Side-chain replacements in a nanobody designed against a Roseburia cupin

The target was a cupin from Roseburia, with this sequence: MSTLKNLPTEKAQPLDHLIDIREHQVVSMSLSNSDHVRMTMLAFADGEDVREEEYPGDTMYVLLDGEAYIYTKDQNYLLQKGETLMIPEGISHGVKGNGAFKLMQITVTG

The starting nanobody, numbered sequentially rather than by an antibody scheme, was: QVQLVESGGGSVQAGGSLRLSCAASGSTDDIQSYGWFRQAPGKEREGVAALRTDTGGTYYANSVKGRFTVSLDNAKNTVYLQMNSLKPEDTALYYCAAAVRYRSLGLKPEDFDYWGQGTQVTVSA

Folding the sequences together gives this model.
Amino acid sequence: MSTLKNLPTEKAQPLDHLIDIREHQVVSMSLSNSDHVRMTMLAFADGEDVREEEYPGDTMYVLLDGEAYIYTKDQNYLLQKGETLMIPEGISHGVKGNGAFKLMQITVTG
Amino acid sequence: QVQLVESGGGSVQAGGSLRLSCAASGSTDDIQSYGWFRQAPGKEREGVAALRTDTGGTYYANSVKGRFTVSLDNAKNTVYLQMNSLKPEDTALYYCAAAVRYRSLGLKPEDFDYWGQGTQVTVSA
């Protein structure tokens, strides 16, 4: 049984084509079947966000489409398409867009 | 339709531990987050902890941080609340809740779509 899911196995595709933005919502698609590595694609409509949360490990973001901010209590990081940022375990952070956007969120639990 | 059934409540002396369980059934694949809430006599229902099913994101009320841990066993569709270092102020009816929409992981009751009937926790001095 594979530890990855919802990824193409027969024909390569652009990563951001695997998930679509839908109006007035956040779409979430899990790519993993592991408690140690959580890989999730997220697509945010304009105006949608996730306020500060804690995650169970170091968390990496890759911006796939659009523009978004990753923010903590003290810092606000703008990500543009193709950029990445890691937030260490223990630091609460949120995500909000500058318009609609898509991102990959990867949390690794040691 | 989602059904939630809490268990694991009981009586314990201050400083003790309890683990609450919430078994989910029905359309559980639609669940985006779980929450634990509590209501003491004469008080409003308050959020305790919440957890996202996909990313593992969590949020805790300040009054329980460091003492309570929410976790999920996806294979059993069961969310847990591990309560350590219990205080008399933790005495309440504890409710499990589930949300089927992806929203900020807060502790507001209106963000949750399904609720259990509750399990009583009593902490004596």

All structures and outcomes here are computed predictions, untested by experiment.

Round 1. Y59Q replaced a CDR2 tyrosine that only grazed the target's Glu52. The predicted effect on binding was essentially null, and the starting design remained the running best. Gln59 formed a hydrogen bond to the backbone of Glu52. Such a bond may gain little, because both partners must give up bonds to water to make it.

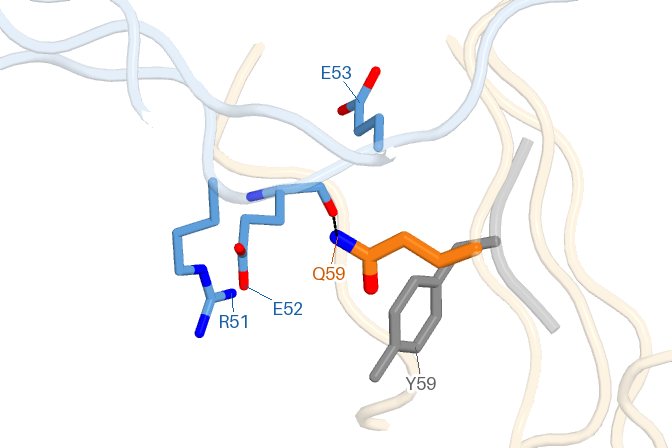
Y59Q beside target Arg51, Glu52 and Glu53, with the old side chain in gray, the new one in orange and target residues in blue. Throughout, dashed lines are the polar contacts of just the one model drawn; the text goes by what most predictions agree on, which may be fewer bonds.

Round 2. D54F replaced a CDR2 aspartate that hydrogen-bonded to target Ser28 and rested against Thr40. With this replacement, the nanobody was expected to bind more strongly, and it became the running best. Phe54 lay across target Ser28, Ser30 and Thr40, while the binder's Gln32 picked up a hydrogen bond to Ser28. These small strand residues probably left a surface that a larger, uncharged side chain could cover better than aspartate.

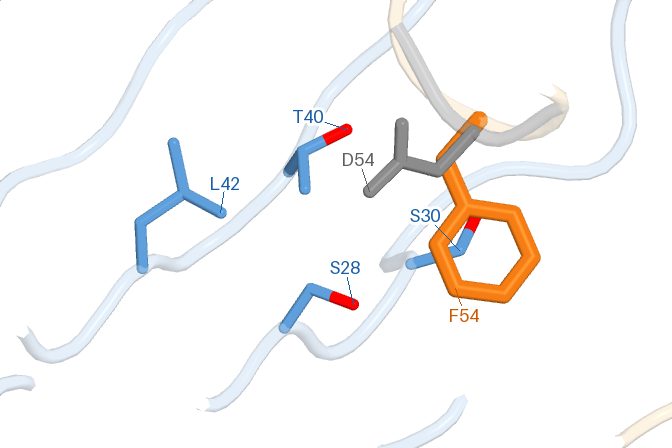
D54F with target Ser28, Ser30, Thr40 and Leu42.

Round 3. R52K changed a CDR2 arginine that lay against target Glu53 and formed a salt bridge with it. The replacement was predicted to be affinity-enhancing and was carried forward. Lys52 kept the salt bridge. Its smaller charged group may have fitted the space more easily, although no new contact accounted for the gain.

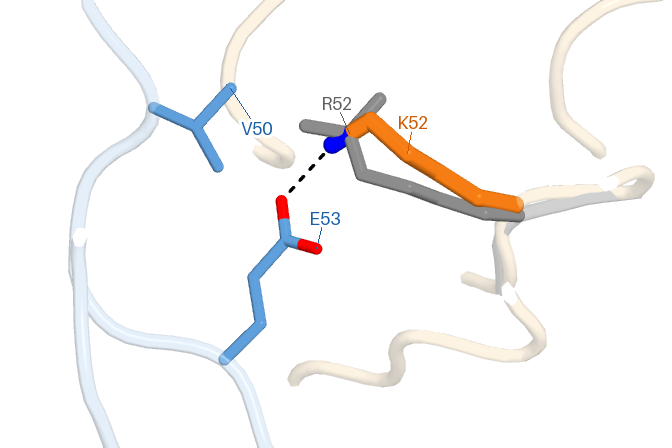
R52K with target Val50 and Glu53.

Round 4. G106R put a long, positive side chain in place of a CDR3 glycine that had no consistent contact with the target. The variant was modelled as the stronger binder and became the running best. Arg106 lay against target Arg51, and the binder's Leu105 lost its backbone hydrogen bond to target Glu53. Arginines can stack despite their like charges, so the added contact surface may have outweighed the repulsion.

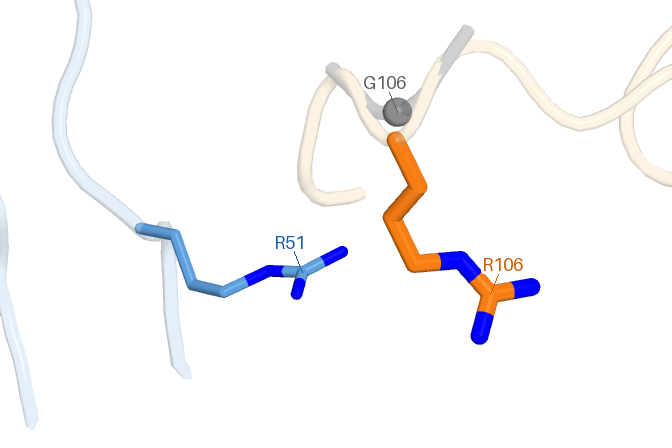
G106R beside target Arg51.

Round 5. Q32N shortened the CDR1 glutamine that hydrogen-bonded to target Ser28. The computed effect on binding was strongly unfavorable, so Gln32 stayed. Asn32 hardly reached Ser28, and the binder's Phe54 lost a contact it had by then made with target Met29. The shorter amide may have unsettled this patch, but the missing bond was an incomplete explanation, since the starting design had also lacked it.

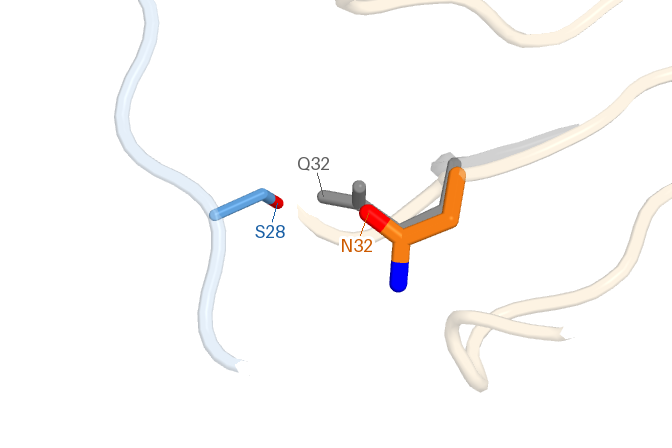
Q32N beside target Ser28.

Round 6. Y102F removed the hydroxyl from a CDR3 tyrosine that sat against target Val26, Ser28 and Leu42. So edited, the nanobody was expected to bind far less strongly, and the running best was unchanged. The variant could not be placed reliably on the target. The tyrosine's contacts did not explain so large a penalty for so small a change in this sequence.

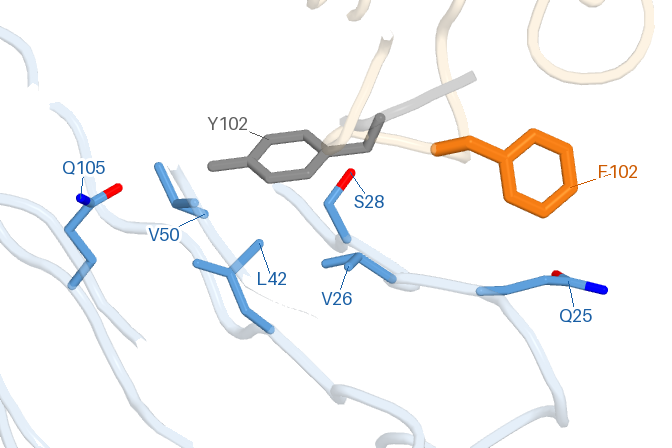
Y102F among target residues including Val26, Ser28 and Leu42.

Round 7. K52R+V100G+Y102F altered the lysine paired with target Glu53, a CDR3 valine without a lasting target contact, and the tyrosine on target Val26, Ser28 and Leu42. The combination was predicted to be sharply affinity-reducing and was dropped. No dependable binding arrangement emerged. Glycine might have loosened CDR3, but each of the other replacements had already compared poorly with its alternative, so the role of V100G remained unknown.

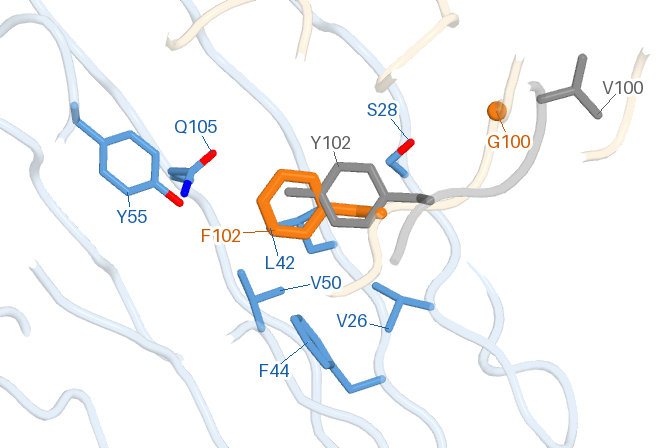
Y102F and V100G with target residues including Val26, Ser28, Leu42 and Phe44.

Round 8. F54H+Y102I+S104R changed both CDR2 and CDR3. Phe54 had covered target Ser28, Met29, Ser30 and Thr40, and Tyr102 had covered target Val26, Ser28 and Leu42. Ser104 had touched target Arg51 and hydrogen-bonded to the backbones of Asp49 and Arg51. This variant was modelled as a much weaker binder than the running best and was discarded. Its position on the target was uncertain. Losing the ring at 102 or crowding the site of Ser104 could have mattered, but the effects could not be separated.

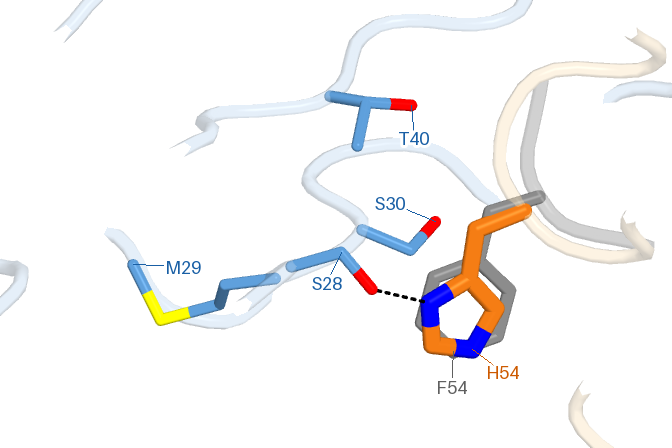
F54H with target Ser28, Met29, Ser30 and Thr40.

Round 9. T55M+Y59H+R101N replaced a CDR2 threonine nestled against target Thr40, Tyr55 and Gln105, the tyrosine grazing target Glu52, and a CDR3 arginine that brushed target His24 and Gln25. The predicted effect on binding was highly unfavorable, and none was kept. The complex was too uncertain to read contacts from. Methionine may have been too long for the threonine's site, though either accompanying replacement could have contributed.

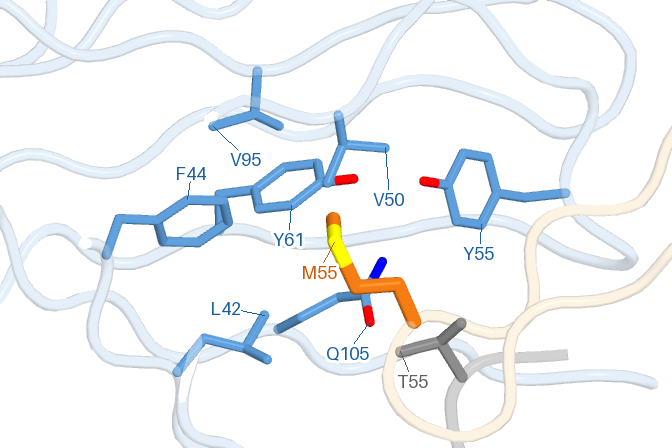
T55M among target residues including Leu42, Tyr55 and Gln105.

Round 10. T53P+F54H+Y102F changed a CDR2 threonine with no stable target contact, the phenylalanine over target Ser28, Met29, Ser30 and Thr40, and the tyrosine on target Val26, Ser28 and Leu42. With these replacements, the nanobody was expected to bind more strongly, and all three entered the running best. Pro53 lightly touched target Arg38. His54 lay against target Ser28 and Ser30, hydrogen-bonded to Ser28 and used its backbone to bond to Thr40, while Phe102 kept the tyrosine's partners. Elsewhere, binder Gln32 lost its bond to Ser28, binder Thr55 lost contact with target Tyr55, and binder Asp73 approached the like-charged target Asp35. Proline may have shaped CDR2 favorably, but no replacement could be credited separately. Y102F had fared very badly alone, so its effect apparently depended on the accompanying sequence.

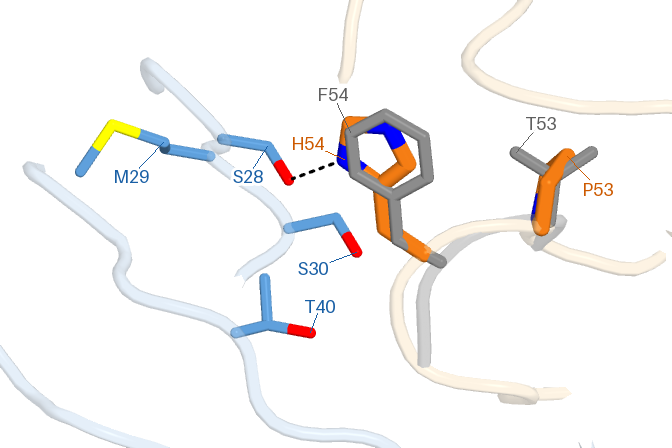
F54H and T53P with target Ser28, Met29, Ser30 and Thr40.

Round 11. H54K replaced the histidine that engaged target Ser28, Ser30 and Thr40. It was computed to be roughly affinity-neutral, and His54 stayed. Lys54 hydrogen-bonded to both the side chain and backbone of Ser28, touched Ser30 and kept the backbone bond to Thr40. Binder Gln32 regained its bond to Ser28, and binder Asp73 was no longer near target Asp35. Lysine seemed to do much the same job without a ring.

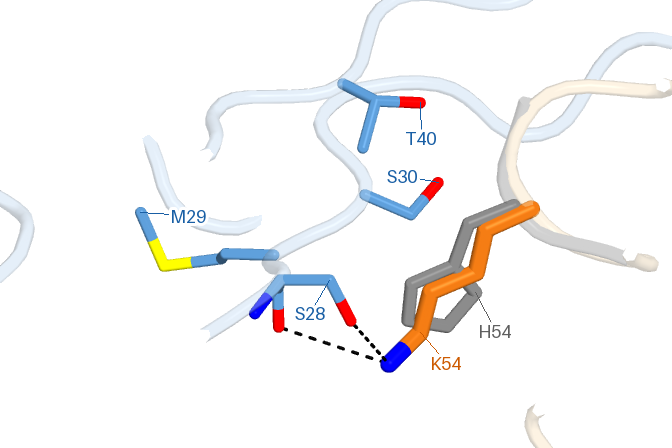
H54K with target Ser28, Met29, Ser30 and Thr40.

Round 12. R106F exchanged the arginine lying against target Arg51 for an uncharged aromatic residue. The variant was predicted to be neither appreciably stronger nor weaker as a binder, so Arg106 remained. Phe106 also rested on Arg51, now without repulsion. Rings often pair well with arginine, but the lack of a gain suggested that charge mattered little here.

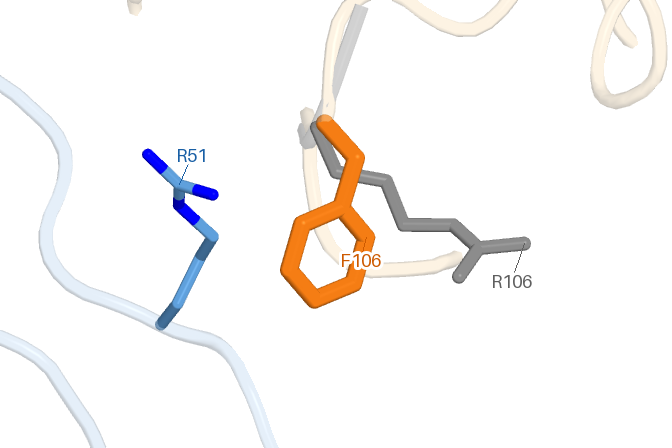
R106F beside target Arg51.

Round 13. G57Y+F102I+R106I replaced a CDR2 glycine that skimmed target Glu53, Glu54 and Tyr55, the phenylalanine on target Val26, Ser28 and Leu42, and the arginine against target Arg51. The modelled effect on binding was strongly unfavorable, and the running best stood. No trustworthy complex was obtained. Tyrosine may have lacked room where glycine passed close to the target, and isoleucine may have substituted poorly for a flat ring, but neither idea was tested alone.

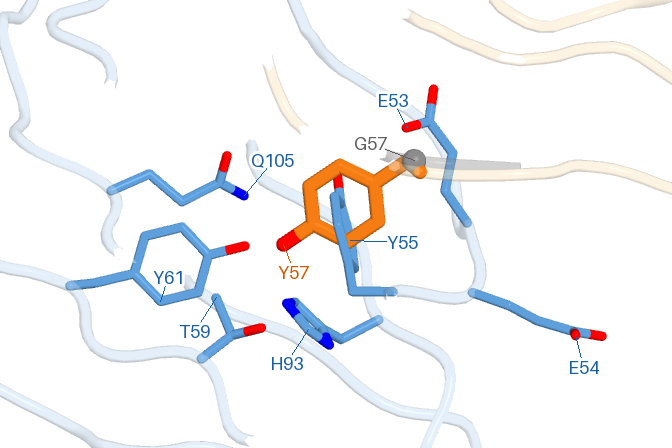
G57Y, laid onto the earlier design's pose, near target residues including Glu53, Glu54 and Tyr55.

Round 14. T58K replaced a CDR2 threonine whose backbone and side chain both hydrogen-bonded to the backbone of target Glu54. The edited nanobody was expected to bind about as strongly, and Thr58 was retained. Lys58 kept only the bond between backbones and made no salt bridge with the glutamate, while binder Asp73 drew away from target Asp35. The main chain probably supplied what mattered at this position.

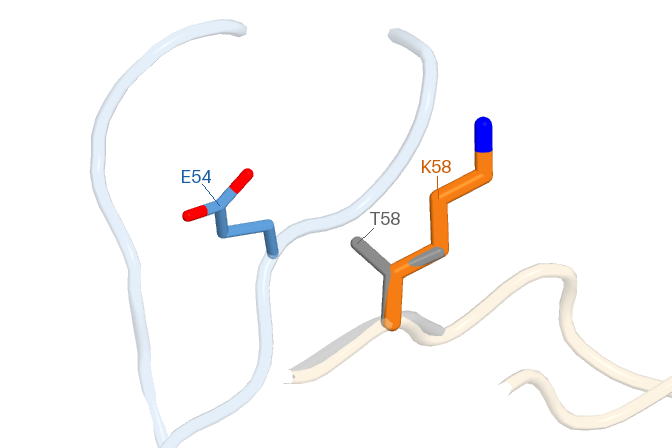
T58K beside target Glu54.

Round 15. F102S put a small polar residue in place of the ring on target Val26, Ser28 and Leu42. It was predicted to be affinity-reducing and was not kept. Ser102 made a backbone-to-backbone hydrogen bond with Val26, and other CDR3 contacts shifted. Binder Ser104 left target Arg51 to hydrogen-bond with Glu48, and binder Arg106 formed a salt bridge with target Asp49. Binder Asp73 also left the vicinity of target Asp35. The new polar contacts apparently did not repay the lost hydrophobic packing.

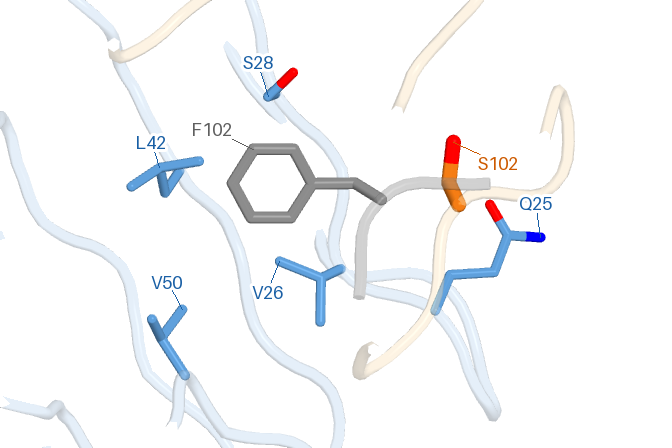
F102S with target residues including Val26, Ser28 and Leu42.

Round 16. H54T+T55I+F102V replaced the histidine at target Ser28, Ser30 and Thr40, the threonine against target Thr40 and Gln105, and the phenylalanine on target Val26, Ser28 and Leu42. The variant was computed to be a far weaker binder than the running best and was set aside. It found no convincing placement. Valine may have covered too little of the hydrophobic patch, although the CDR2 replacements could also have been responsible.

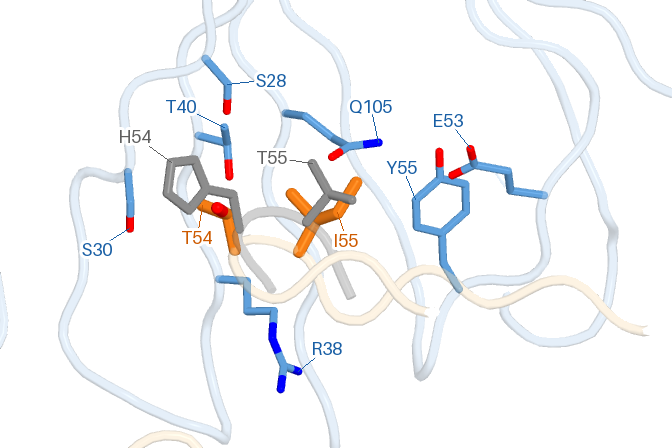
T55I and H54T, laid onto the earlier design's pose, near target residues including Ser28, Ser30, Thr40 and Gln105.

Round 17. H54I put a nonpolar side chain in place of the histidine bonded to target Ser28 and Thr40. The predicted effect on binding was about null, leaving His54 in place. Ile54 lost those bonds but lay against target Ser30 and Thr40. Binder Gln32 again bonded to Ser28, and binder Thr55 again touched target Tyr55, while the framework's Tyr60 and Asp73 drew away from target Glu54 and Asp35, respectively. Neighboring residues seemed able to compensate for changes at 54.

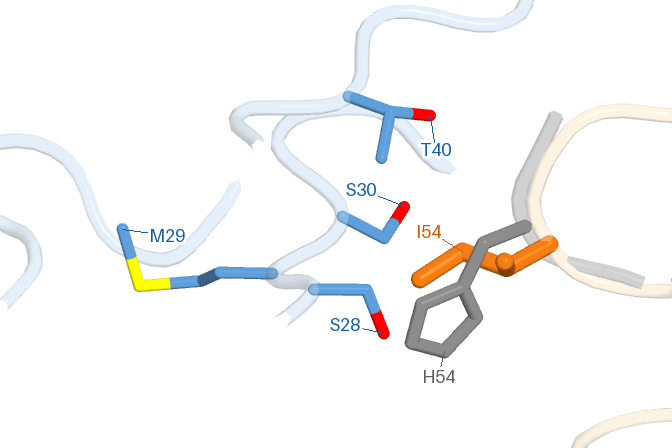
H54I with target Ser28, Met29, Ser30 and Thr40.

Round 18. G57K added a long, positive side chain to the glycine that skimmed target Glu53, Glu54 and Tyr55. With this replacement, the nanobody was expected to bind much less strongly, so Gly57 stayed. No reliable binding geometry emerged, despite the nearby negative charges. As with tyrosine in round 13, there may have been no room, or the loop may have needed a backbone shape that glycine adopts most easily.

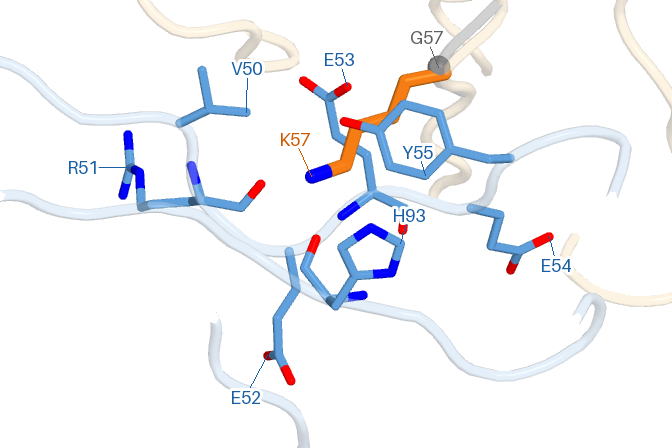
G57K, laid onto the earlier design's pose, near target residues including Glu53, Glu54 and Tyr55.

Round 19. R106K exchanged the arginine against target Arg51 for another positive residue. The variant was modelled as neither clearly stronger nor weaker in binding, and Arg106 was kept. Lys106 remained near the like charge of Arg51 but no longer packed against it. That packing therefore seemed dispensable, and the gain in round 4 may have owed more to replacing a flexible glycine.

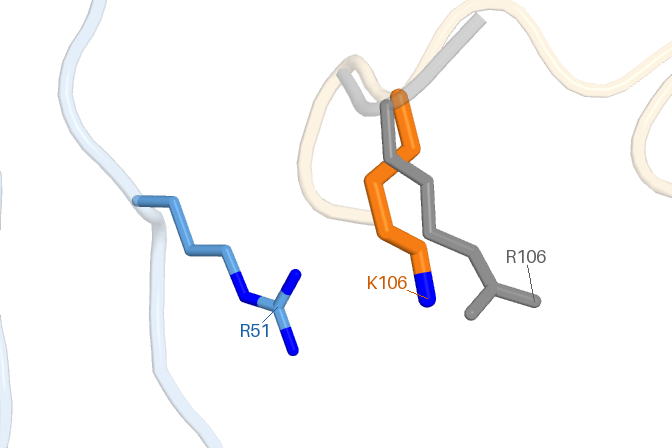
R106K beside target Arg51.

The best design overall emerged in round 10 and carried R52K+T53P+D54H+Y102F+G106R relative to the start. It was predicted to bind far better than the starting nanobody, with a confidently modelled interface. Its sequence was: QVQLVESGGGSVQAGGSLRLSCAASGSTDDIQSYGWFRQAPGKEREGVAALKPHTGGTYYANSVKGRFTVSLDNAKNTVYLQMNSLKPEDTALYYCAAAVRFRSLRLKPEDFDYWGQGTQVTVSA

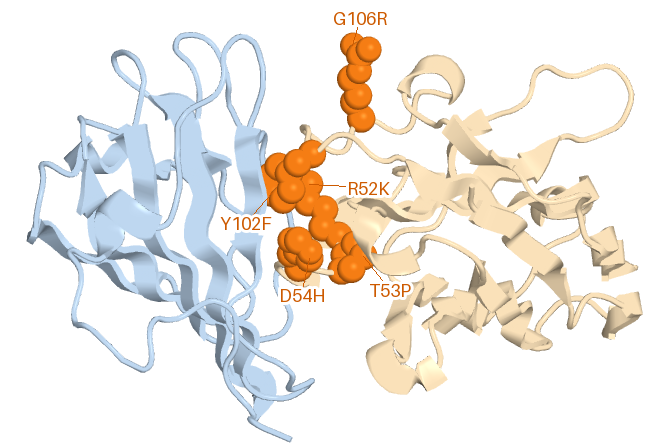
The whole final complex, with the target in pale blue, the binder in pale orange and the side chains that differ from the start as orange spheres.

The predictions favor a binder that covers the target's strand surface while holding the loop from Arg51 to Glu54. On the strands, they favor an aromatic ring at binder position 102 over target Val26, Ser28 and Leu42, with the choice of tyrosine or phenylalanine depending on the surrounding sequence. Binder position 54 does best covering the area around target Ser30 and Thr40: phenylalanine outperformed aspartate, and histidine, lysine and isoleucine were later comparable. Binder Thr55 sits next to it, against target Thr40 and Gln105.

Along the target's loop, the favored design has Lys52 paired with target Glu53, the backbone of position 58 bonded to target Glu54, and Ser104 bonded to the backbone of target Arg51. Binder Leu105 and Tyr60 add packing against those glutamates. Binder position 106 accepts arginine, phenylalanine or lysine about equally, with arginine preferred over glycine.

The predictions argue against adding bulk at binder Gly57, shortening Gln32 to asparagine or giving up the ring at 102, even in exchange for new polar contacts. The case for keeping binder Thr55 and Ser104 is less certain, because they were replaced only in combinations.